The target is a YopX-like domain protein from an unclassified Caudoviricetes virus.

Target sequence: MIEIKFKGTHPQSNVVMAVCVIDWMNNEVYFEHDSDIGYGIEECKLKQFTGLKDKNGVDIYDGDLLKWDSVDLVMECKFELEDCAFVLSNARGKGGAMMNQDYMLNYRVINGD

Starting minibinder sequence: GIKEKTKKYLRRFLRYLREQLEEIGEEELKEIFEEANLPPNLAPLILDIVKSDKEFEDLTEKQQEALFFAYQFVEYHFPEIRRRIYSQ

This is the structural model for those sequences.
Amino acid sequence: MIEIKFKGTHPQSNVVMAVCVIDWMNNEVYFEHDSDIGYGIEECKLKQFTGLKDKNGVDIYDGDLLKWDSVDLVMECKFELEDCAFVLSNARGKGGAMMNQDYMLNYRVINGD
Amino acid sequence: GIKEKTKKYLRRFLRYLREQLEEIGEEELKEIFEEANLPPNLAPLILDIVKSDKEFEDLTEKQQEALFFAYQFVEYHFPEIRRRIYSQ
């Protein structure tokens, strides 16, 4: 089974962290390290795990920045509705490369660099 | 590292680019890179590789990786090229 998980932006702290519960019926999100309070789904800016890992085994999420060090290029992971898939996109917009596990072993997640 | 399966496709891609250089010339080949949204700083490097007559295995690691990066963009934007590379 493909691992299903999300991260989100905590509405009060603005820190990105793992989500432990999404309650669609009650419109509530609970964060892993602050599970006592539910926040509205839209407030949390949820980002889906792609199912793929970078060259260091780091999970790749929707919106992550990825760098190919030897060619000194940065790409963005985004979900492309027209392709129904996550793709690597360049700064000029539309998707520029397919994402699969073999390709992602050449990239490093650089969020927070 | 580049997987052996991927190296097979990169050898085919390099051959394809050399055939295109012969058939349509350098300016039209540059237009393919532009339509694929290839970063402009990589196009000269790829053209140098294509013109060099070196086998894929004789390219430096940086050259092999640049070619692989270019392949990802070209196959994404040109499904007919991807299909041609896969079917060889």
């Amino acid at each position: 089974m493909i691992e299903i998980k999300f991260k989100g932006t905590h509405p009060q702290s603005n820190v990105v962290m793992a989500v432990c519960v999404i309650d669609w019926m009650n419109n509530e999100v609970y964060f892993e390290h602050d599970s006592d309070i539910g926040y509205g789904i839209e407030e949390c800016k949820l980002k889906q795990f792609t199912g793929l890992k970078d060259k260091n085994g780091v999970d790749i999420y929707d919106g992550d920045l990825l760098k190919w060090d030897s060619v000194d290029l940065v790409m963005e992971c985004k979900f492309e509705l027209e392709d129904c898939a996550f793709v690597l996109s360049n700064a000029r917009g539309k998707g520029g490369a397919m994402m699969n596990q073999d390709y992602m072993l050449n990239y490093r997640v650089i969020n927070g660099d | 590292g580049i997987k052996e399966k991927t190296k097979k496709y990169l050898r085919r891609f390099l051959r394809y680019l050399r055939e295109q250089l012969e058939e349509i010339g350098e300016e039209e080949l540059k237009e393919i890179f532009e339509e694929a949204n290839l970063p402009p700083n990589l196009a000269p490097l790829i053209l140098d590789i294509v013109k060099s007559d070196k086998e894929f295995e004789d390219l430096t690691e940086k050259q092999q990786e640049a070619l692989f990066f270019a392949y990802q963009f070209v196959e994404y934007h040109f499904p007919e090229i991807r299909r041609r590379i896969y079917s060889q």

All structures and binding outcomes here are predicted from models of the target and binder together, not measured.

## Round 1: Positions 5 and 35

What do K5→Y in the binder's first helix and E35→D in its second do together?

Result: The pair is predicted to weaken binding. K5 forms a salt bridge with target D102, which uncharged tyrosine cannot replace, and binder E75 also loses its packing on target M98. Position 35 has no stable contact either way. The lost bridge may matter, though the swaps are not separated here. Neither is kept.

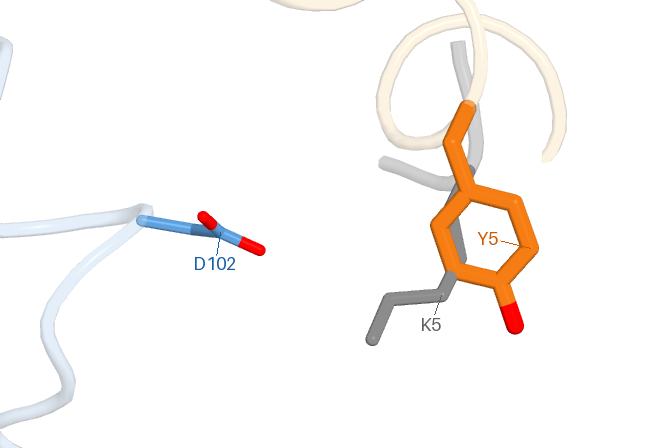
K5→Y near target D102, with the old side chain gray, the new one orange and target residues blue. In every panel, a dashed line is a polar contact in that particular model; the text counts only contacts that most of the models share.

## Round 2: Glycine in a loop

What if the binder loop after helix 2 takes N37→G?

Result: Binding is predicted to strengthen. N37's backbone hydrogen bond to target N90 disappears, and glycine only brushes target K94 and G95. Nearby, however, binder E35 gains a salt bridge with K94, while binder L42 and F73 gain packing on target V71 and L73, respectively. A small, flexible residue may let its neighbors settle better. This becomes the working design.

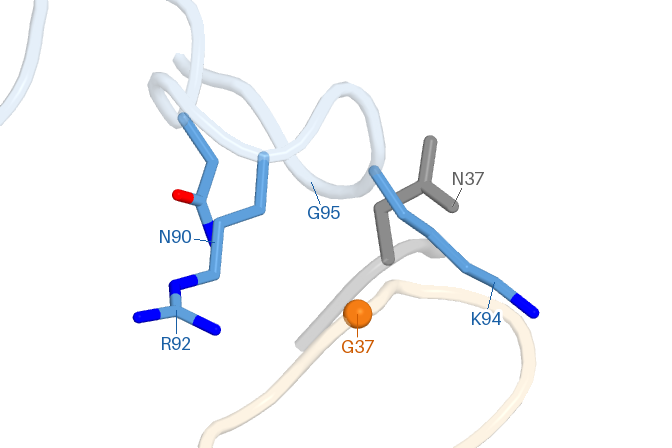
N37→G beside target N90, R92, K94 and G95.

## Round 3: Two hydrophobic replacements

How does the binder fare with E65→V in helix 4 and R82→L in helix 5?

Result: It is far less likely to bind, by the model. E65 packs on target W68 and hydrogen-bonds to target S70, while R82 grazes target M98. Valine cannot make that side-chain hydrogen bond, but the variant has no reliable placement on the target, so its contacts cannot be read. Both swaps are dropped.

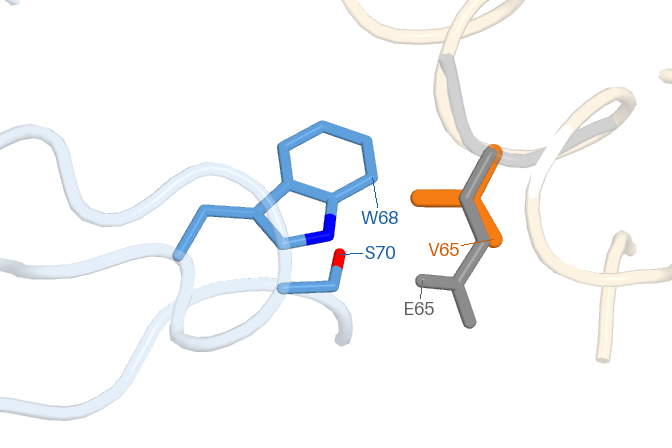
E65→V by target W68 and S70, with the variant overlaid on the earlier design's pose.

## Round 4: Methionine at 73

What comes of F73→M in binder helix 4?

Result: The swap is predicted to strengthen binding. Phenylalanine lies against target L73, M75, G95 and G96, whereas methionine packs only on G95. Reduced contact does not explain a gain, though a flexible hydrophobic chain may fit this patch more easily than a rigid ring. M73 joins the working design.

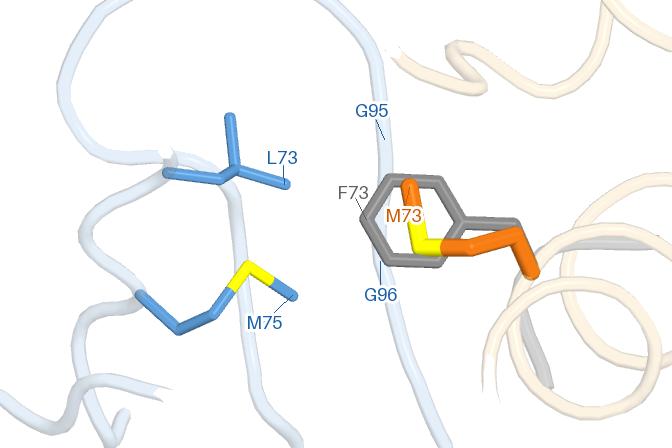
F73→M among target L73, M75, G95 and G96.

## Round 5: Positions 1 and 68

What about G1→H at the binder's tip, together with F68→Y in helix 4?

Result: The model makes this variant more likely to bind. Position 1 has no lasting contact before or after. Tyrosine keeps phenylalanine's packing on target W68, Y103 and N106, a partly aromatic, partly polar patch that plausibly suits a ring with a hydroxyl. Binder M73 gains packing on target L73, and binder E75 leaves target M98. Neither swap can take the credit alone, and both enter the working design.

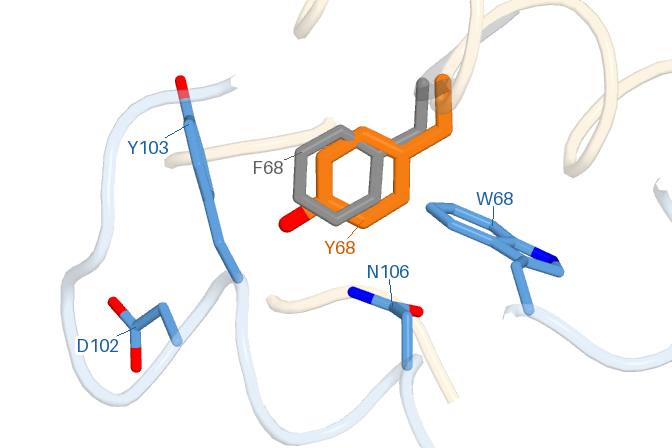
F68→Y with target W68, D102, Y103 and N106.

## Round 6: Positions 20 and 72

What happens with Q20→I in binder helix 1 and Q72→N in helix 4?

Result: Predicted binding weakens. Position 20 stays off the interface. Q72 packs on target Y103 and hydrogen-bonds to target Y107; asparagine, one carbon shorter, keeps the packing but loses the bond. The bridge from binder E35 to target K94 also goes. The working design keeps both glutamines.

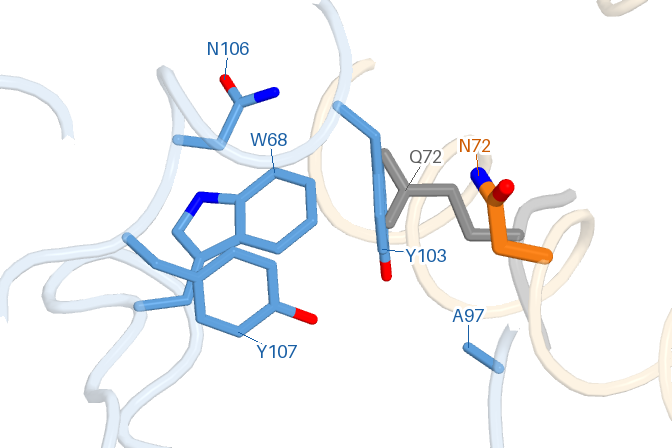
Q72→N amid target W68, A97, Y103, N106 and Y107.

## Round 7: Two shorter acids

How do E34→D and E35→D play out in binder helix 2?

Result: Predicted binding is essentially unchanged. The neighbors trade roles. Before, E35 bridges to target K94 while E34 grazes it; afterward, D34 makes the salt bridge and a backbone hydrogen bond while D35 grazes. The lysine apparently accepts an acid from either position. The working design keeps its glutamates.

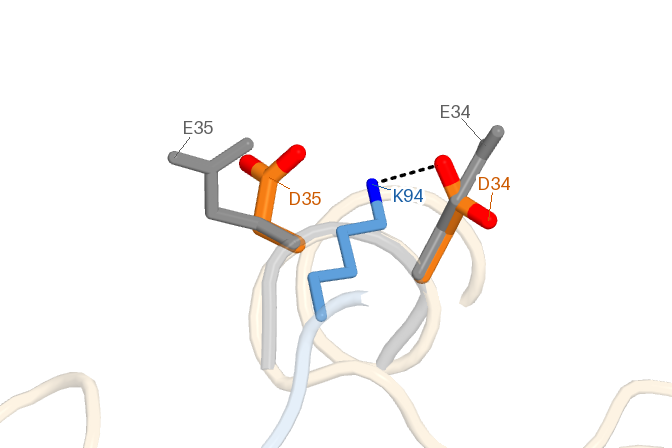
E34→D and E35→D next to target K94.

## Round 8: Asparagine at 72

What does the binder swap Q72→N do by itself?

Result: It is predicted to weaken binding greatly. The hydrogen bond to target Y107 is again lost, and the binder shifts. New contacts form, but binder E35, Y68 and F69 lose their holds on target K94, N106 and V71, respectively. Glutamine's reach seems to help set the pose, and Q72 stays. The contacts do not explain why the loss is milder alongside Q20→I.

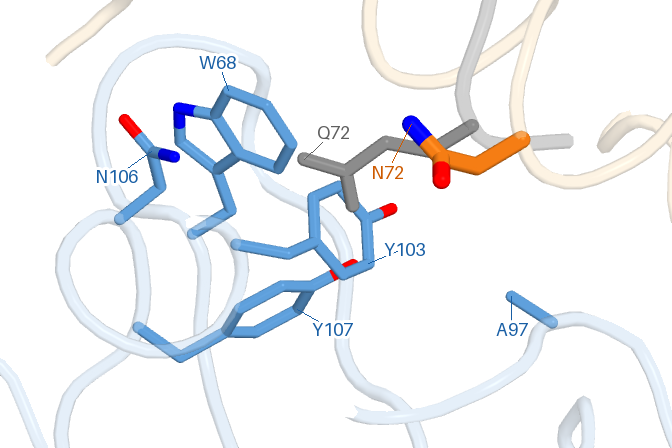
Q72→N alone, with target W68, A97, Y103, N106 and Y107.

## Round 9: Tyrosine at 5

And K5→Y alone, in helix 1 of the working design?

Result: The binder is less likely to bind, by the model. By now K5 has no stable target contact, and tyrosine makes none, so a broken salt bridge cannot be the reason. The contacts offer no other explanation, and K5 remains.

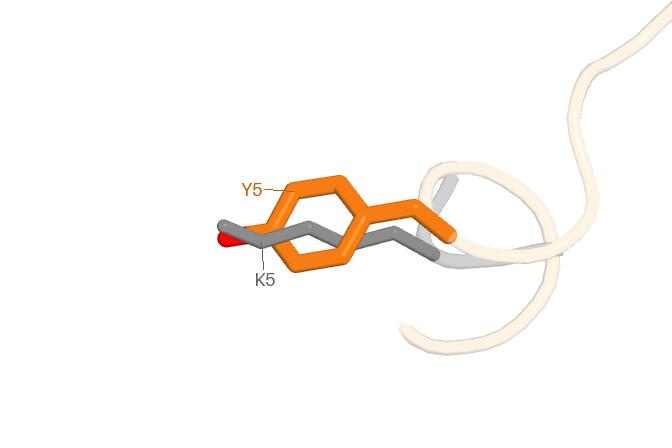
K5→Y, with no target residue close enough to show.

## Round 10: Glycine in a helix

What follows from E65→G in binder helix 4?

Result: Weaker binding is predicted. Glutamate's hydrogen bond to target S70 and packing on target W68 give way to faint contact with W68 and V71. The binder shifts, and its F69 loses packing on those same two residues. Glycine removes a side chain that appears to position the helix, and it may also loosen the helix itself. E65 is retained.

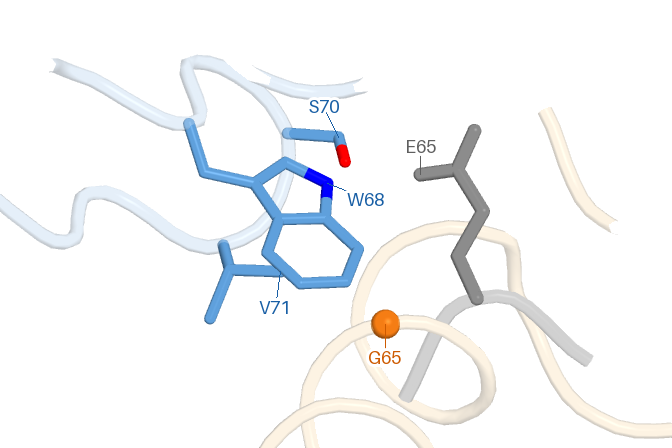
E65→G near target W68, S70 and V71.

## Round 11: Two methionines

What is the effect of F33→M in binder helix 2 and L47→M in helix 3?

Result: The model predicts a large drop in binding. Neither position steadily touches the target, before or after. Yet binder E35, F69 and M73 lose contact with target K94, V71 and L73, respectively. Perhaps the swaps disturb packing within the binder and so alter the face it presents. Both are discarded.

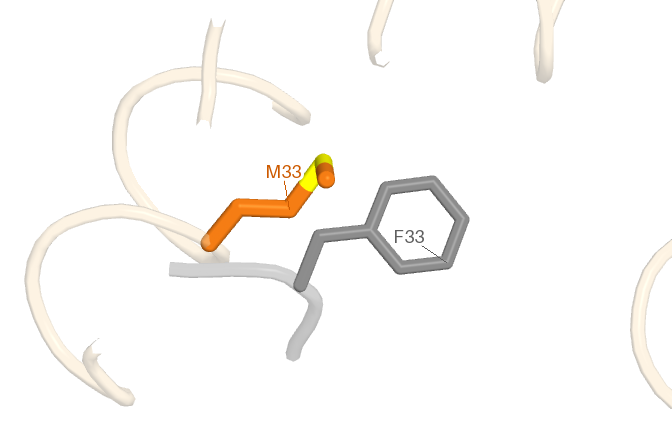
F33→M, with the old binder overlaid on the new pose and no target residue near enough to show.

## Round 12: A charge reversal

What if binder helix 5 carries R82→E?

Result: Binding is predicted to weaken sharply. Arginine only skims target M98, glutamate has no stable contact, and binder M73 slips off target L73. These changes seem small for such a loss. The target is acidic overall, so reversing a positive charge may carry a longer-range cost. R82 stays.

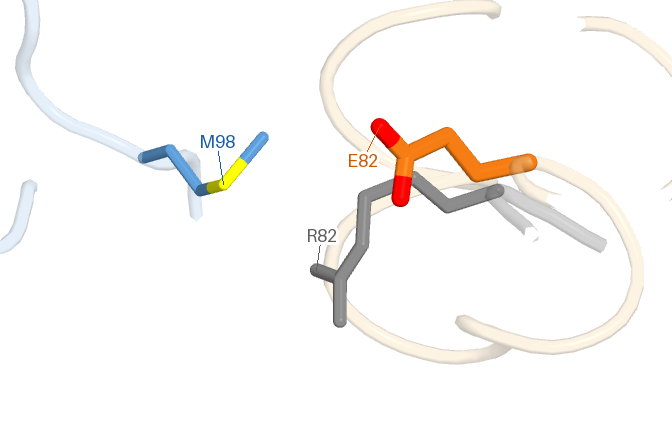
R82→E near target M98.

## Round 13: Positions 12 and 35

How does R12→I in binder helix 1 combine with E35→D in helix 2?

Result: This variant is much less likely to bind, by the model. Position 12 has no steady contact in either form. The shorter D35 loses the bridge to target K94, and this time no D34 takes over. Binder F69 and M73 also lose packing on target V71 and L73. The missing bridge is a plausible cause, but R12→I could contribute. Neither carries forward.

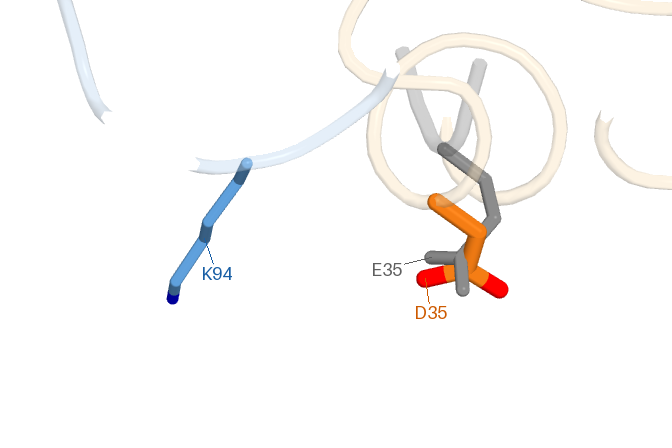
E35→D beside target K94.

## Round 14: Leucine at 37

What does G37→L do in the binder's loop?

Result: Predicted binding falls steeply. Where glycine brushes target K94 and G95, leucine packs on target R92 and restores the backbone hydrogen bond to target N90. Meanwhile, binder E35 loses K94, and binder F69 and M73 lose target V71 and L73. The local gains seem to come at the expense of the wider fit, so G37 stays.

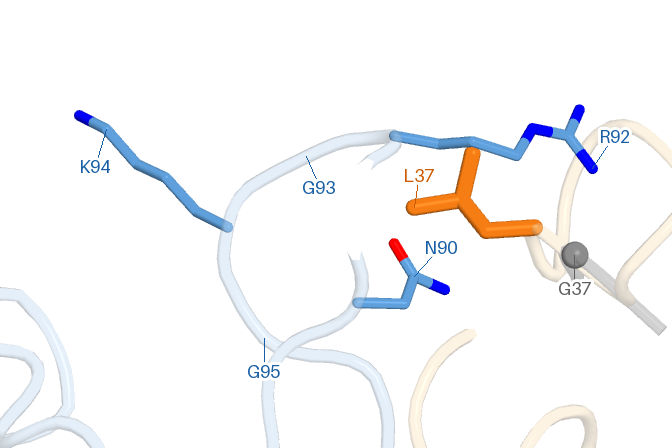
G37→L along target N90, R92, G93, K94 and G95.

## Round 15: Positions 68 and 75

What about Y68→K with E75→S, both in binder helix 4?

Result: The pair is predicted to weaken binding greatly. Lysine keeps tyrosine's packing partners and adds a salt bridge to target D102, plus hydrogen bonds to its backbone and to target N106. Serine loses glutamate's packing and hydrogen bond with target Y103. The new polar links may not repay the loss of the ring, of E75's hold, or of both. The working design is unchanged.

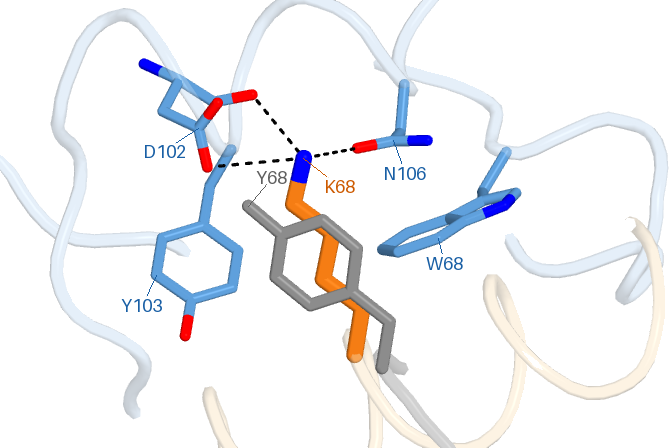
Y68→K with target W68, D102, Y103 and N106.

## Round 16: Lysine at 37

How does the binder's loop respond to G37→K?

Result: Much weaker binding is predicted. Lysine packs on target K94 and G95, which glycine only brushes, but puts like charges together. The bridge from binder E35 to K94 vanishes, as does the same F69 and M73 packing that leucine costs. Since asparagine, leucine and lysine all trail glycine, size or backbone freedom probably matters more than charge. G37 is kept.

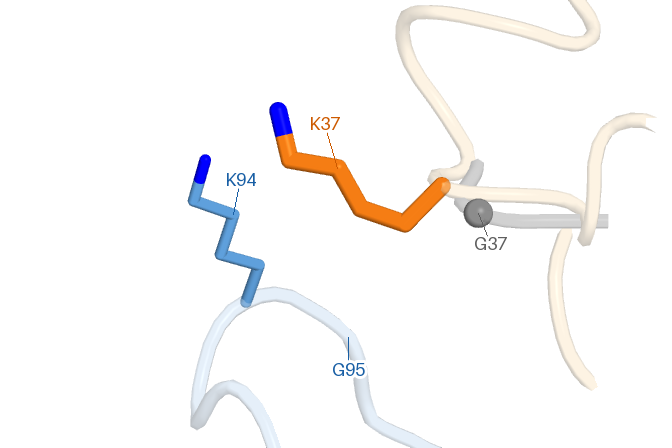
G37→K against target K94 and G95.

## Round 17: From acid to amide

What happens with E75→Q in binder helix 4?

Result: The model rates binding as less likely. Glutamate packs on target Y103 and hydrogen-bonds to it, while glutamine, despite its similar size, holds no stable contact. Binder Q72 also loses its bond to target Y107. The charged carboxylate is probably the better partner for the tyrosine hydroxyl, and E75 remains.

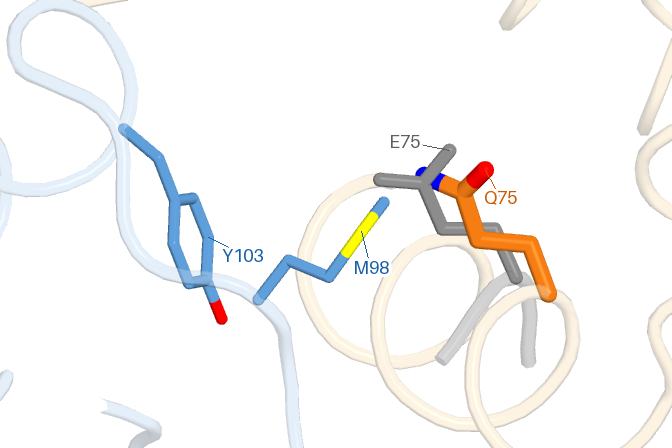
E75→Q near target M98 and Y103.

## Round 18: Positions 73 and 82

What comes of M73→T in binder helix 4 with R82→H in helix 5?

Result: These swaps are predicted to weaken binding. Threonine trades methionine's packing on target L73 and G95 for a hydrogen bond to the backbone of target G96. Histidine loses arginine's light touch on target M98, and binder E35 loses target K94. A short polar side chain may suit the nonpolar patch poorly, but either swap could be responsible. Neither is adopted.

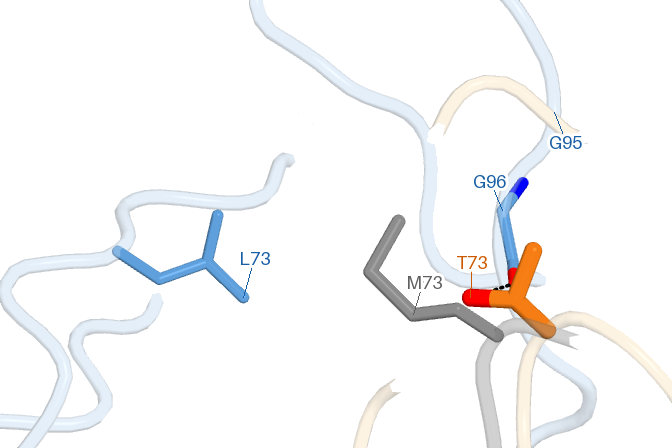
M73→T by target L73, G95 and G96.

## The design and its target

The best design is the working design from round 5, carrying G1→H, N37→G, F68→Y and F73→M. It is predicted to bind far better than the starting design, with a confidently modeled interface.

Final sequence: HIKEKTKKYLRRFLRYLREQLEEIGEEELKEIFEEAGLPPNLAPLILDIVKSDKEFEDLTEKQQEALYFAYQMVEYHFPEIRRRIYSQ

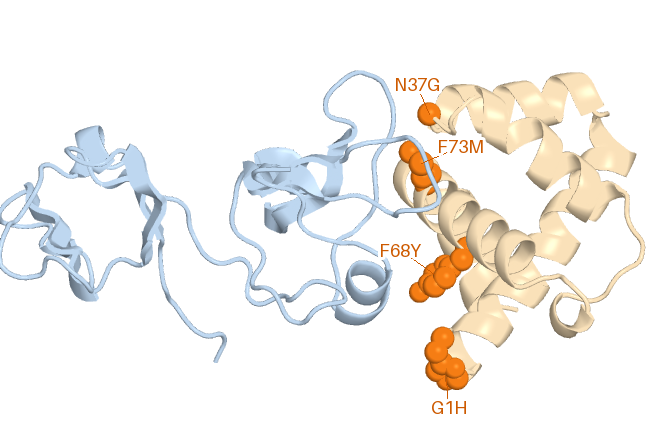
The final complex, with the target pale blue, the binder pale orange and side chains that differ from the start as orange spheres.

The predictions favor an interface carried by binder helix 4. It wants glutamate at 65 for target W68 and S70, an aromatic ring at 68 for target W68, Y103 and N106, glutamine at 72 to reach target Y107, flexible methionine at 73 against target L73 and G95, and glutamate at 75 for target Y103. Binder F69 packs on target W68 and V71, and binder Y76 covers target V87 and G96 through M98, though neither is varied here.

Around that helix, the predictions favor glycine at binder position 37, an acid at 34 or 35 that reaches target K94, and arginine at 82. Binder K3 pairs with target D102 and binder P39 rests on target L73, both also untested. The models argue against a side chain at 37, a shorter one at 65 or 72, and removing the charge at 75. They also caution against treating binder K5, or F33 and L47 together, as free to change just because they lack steady contact with the target.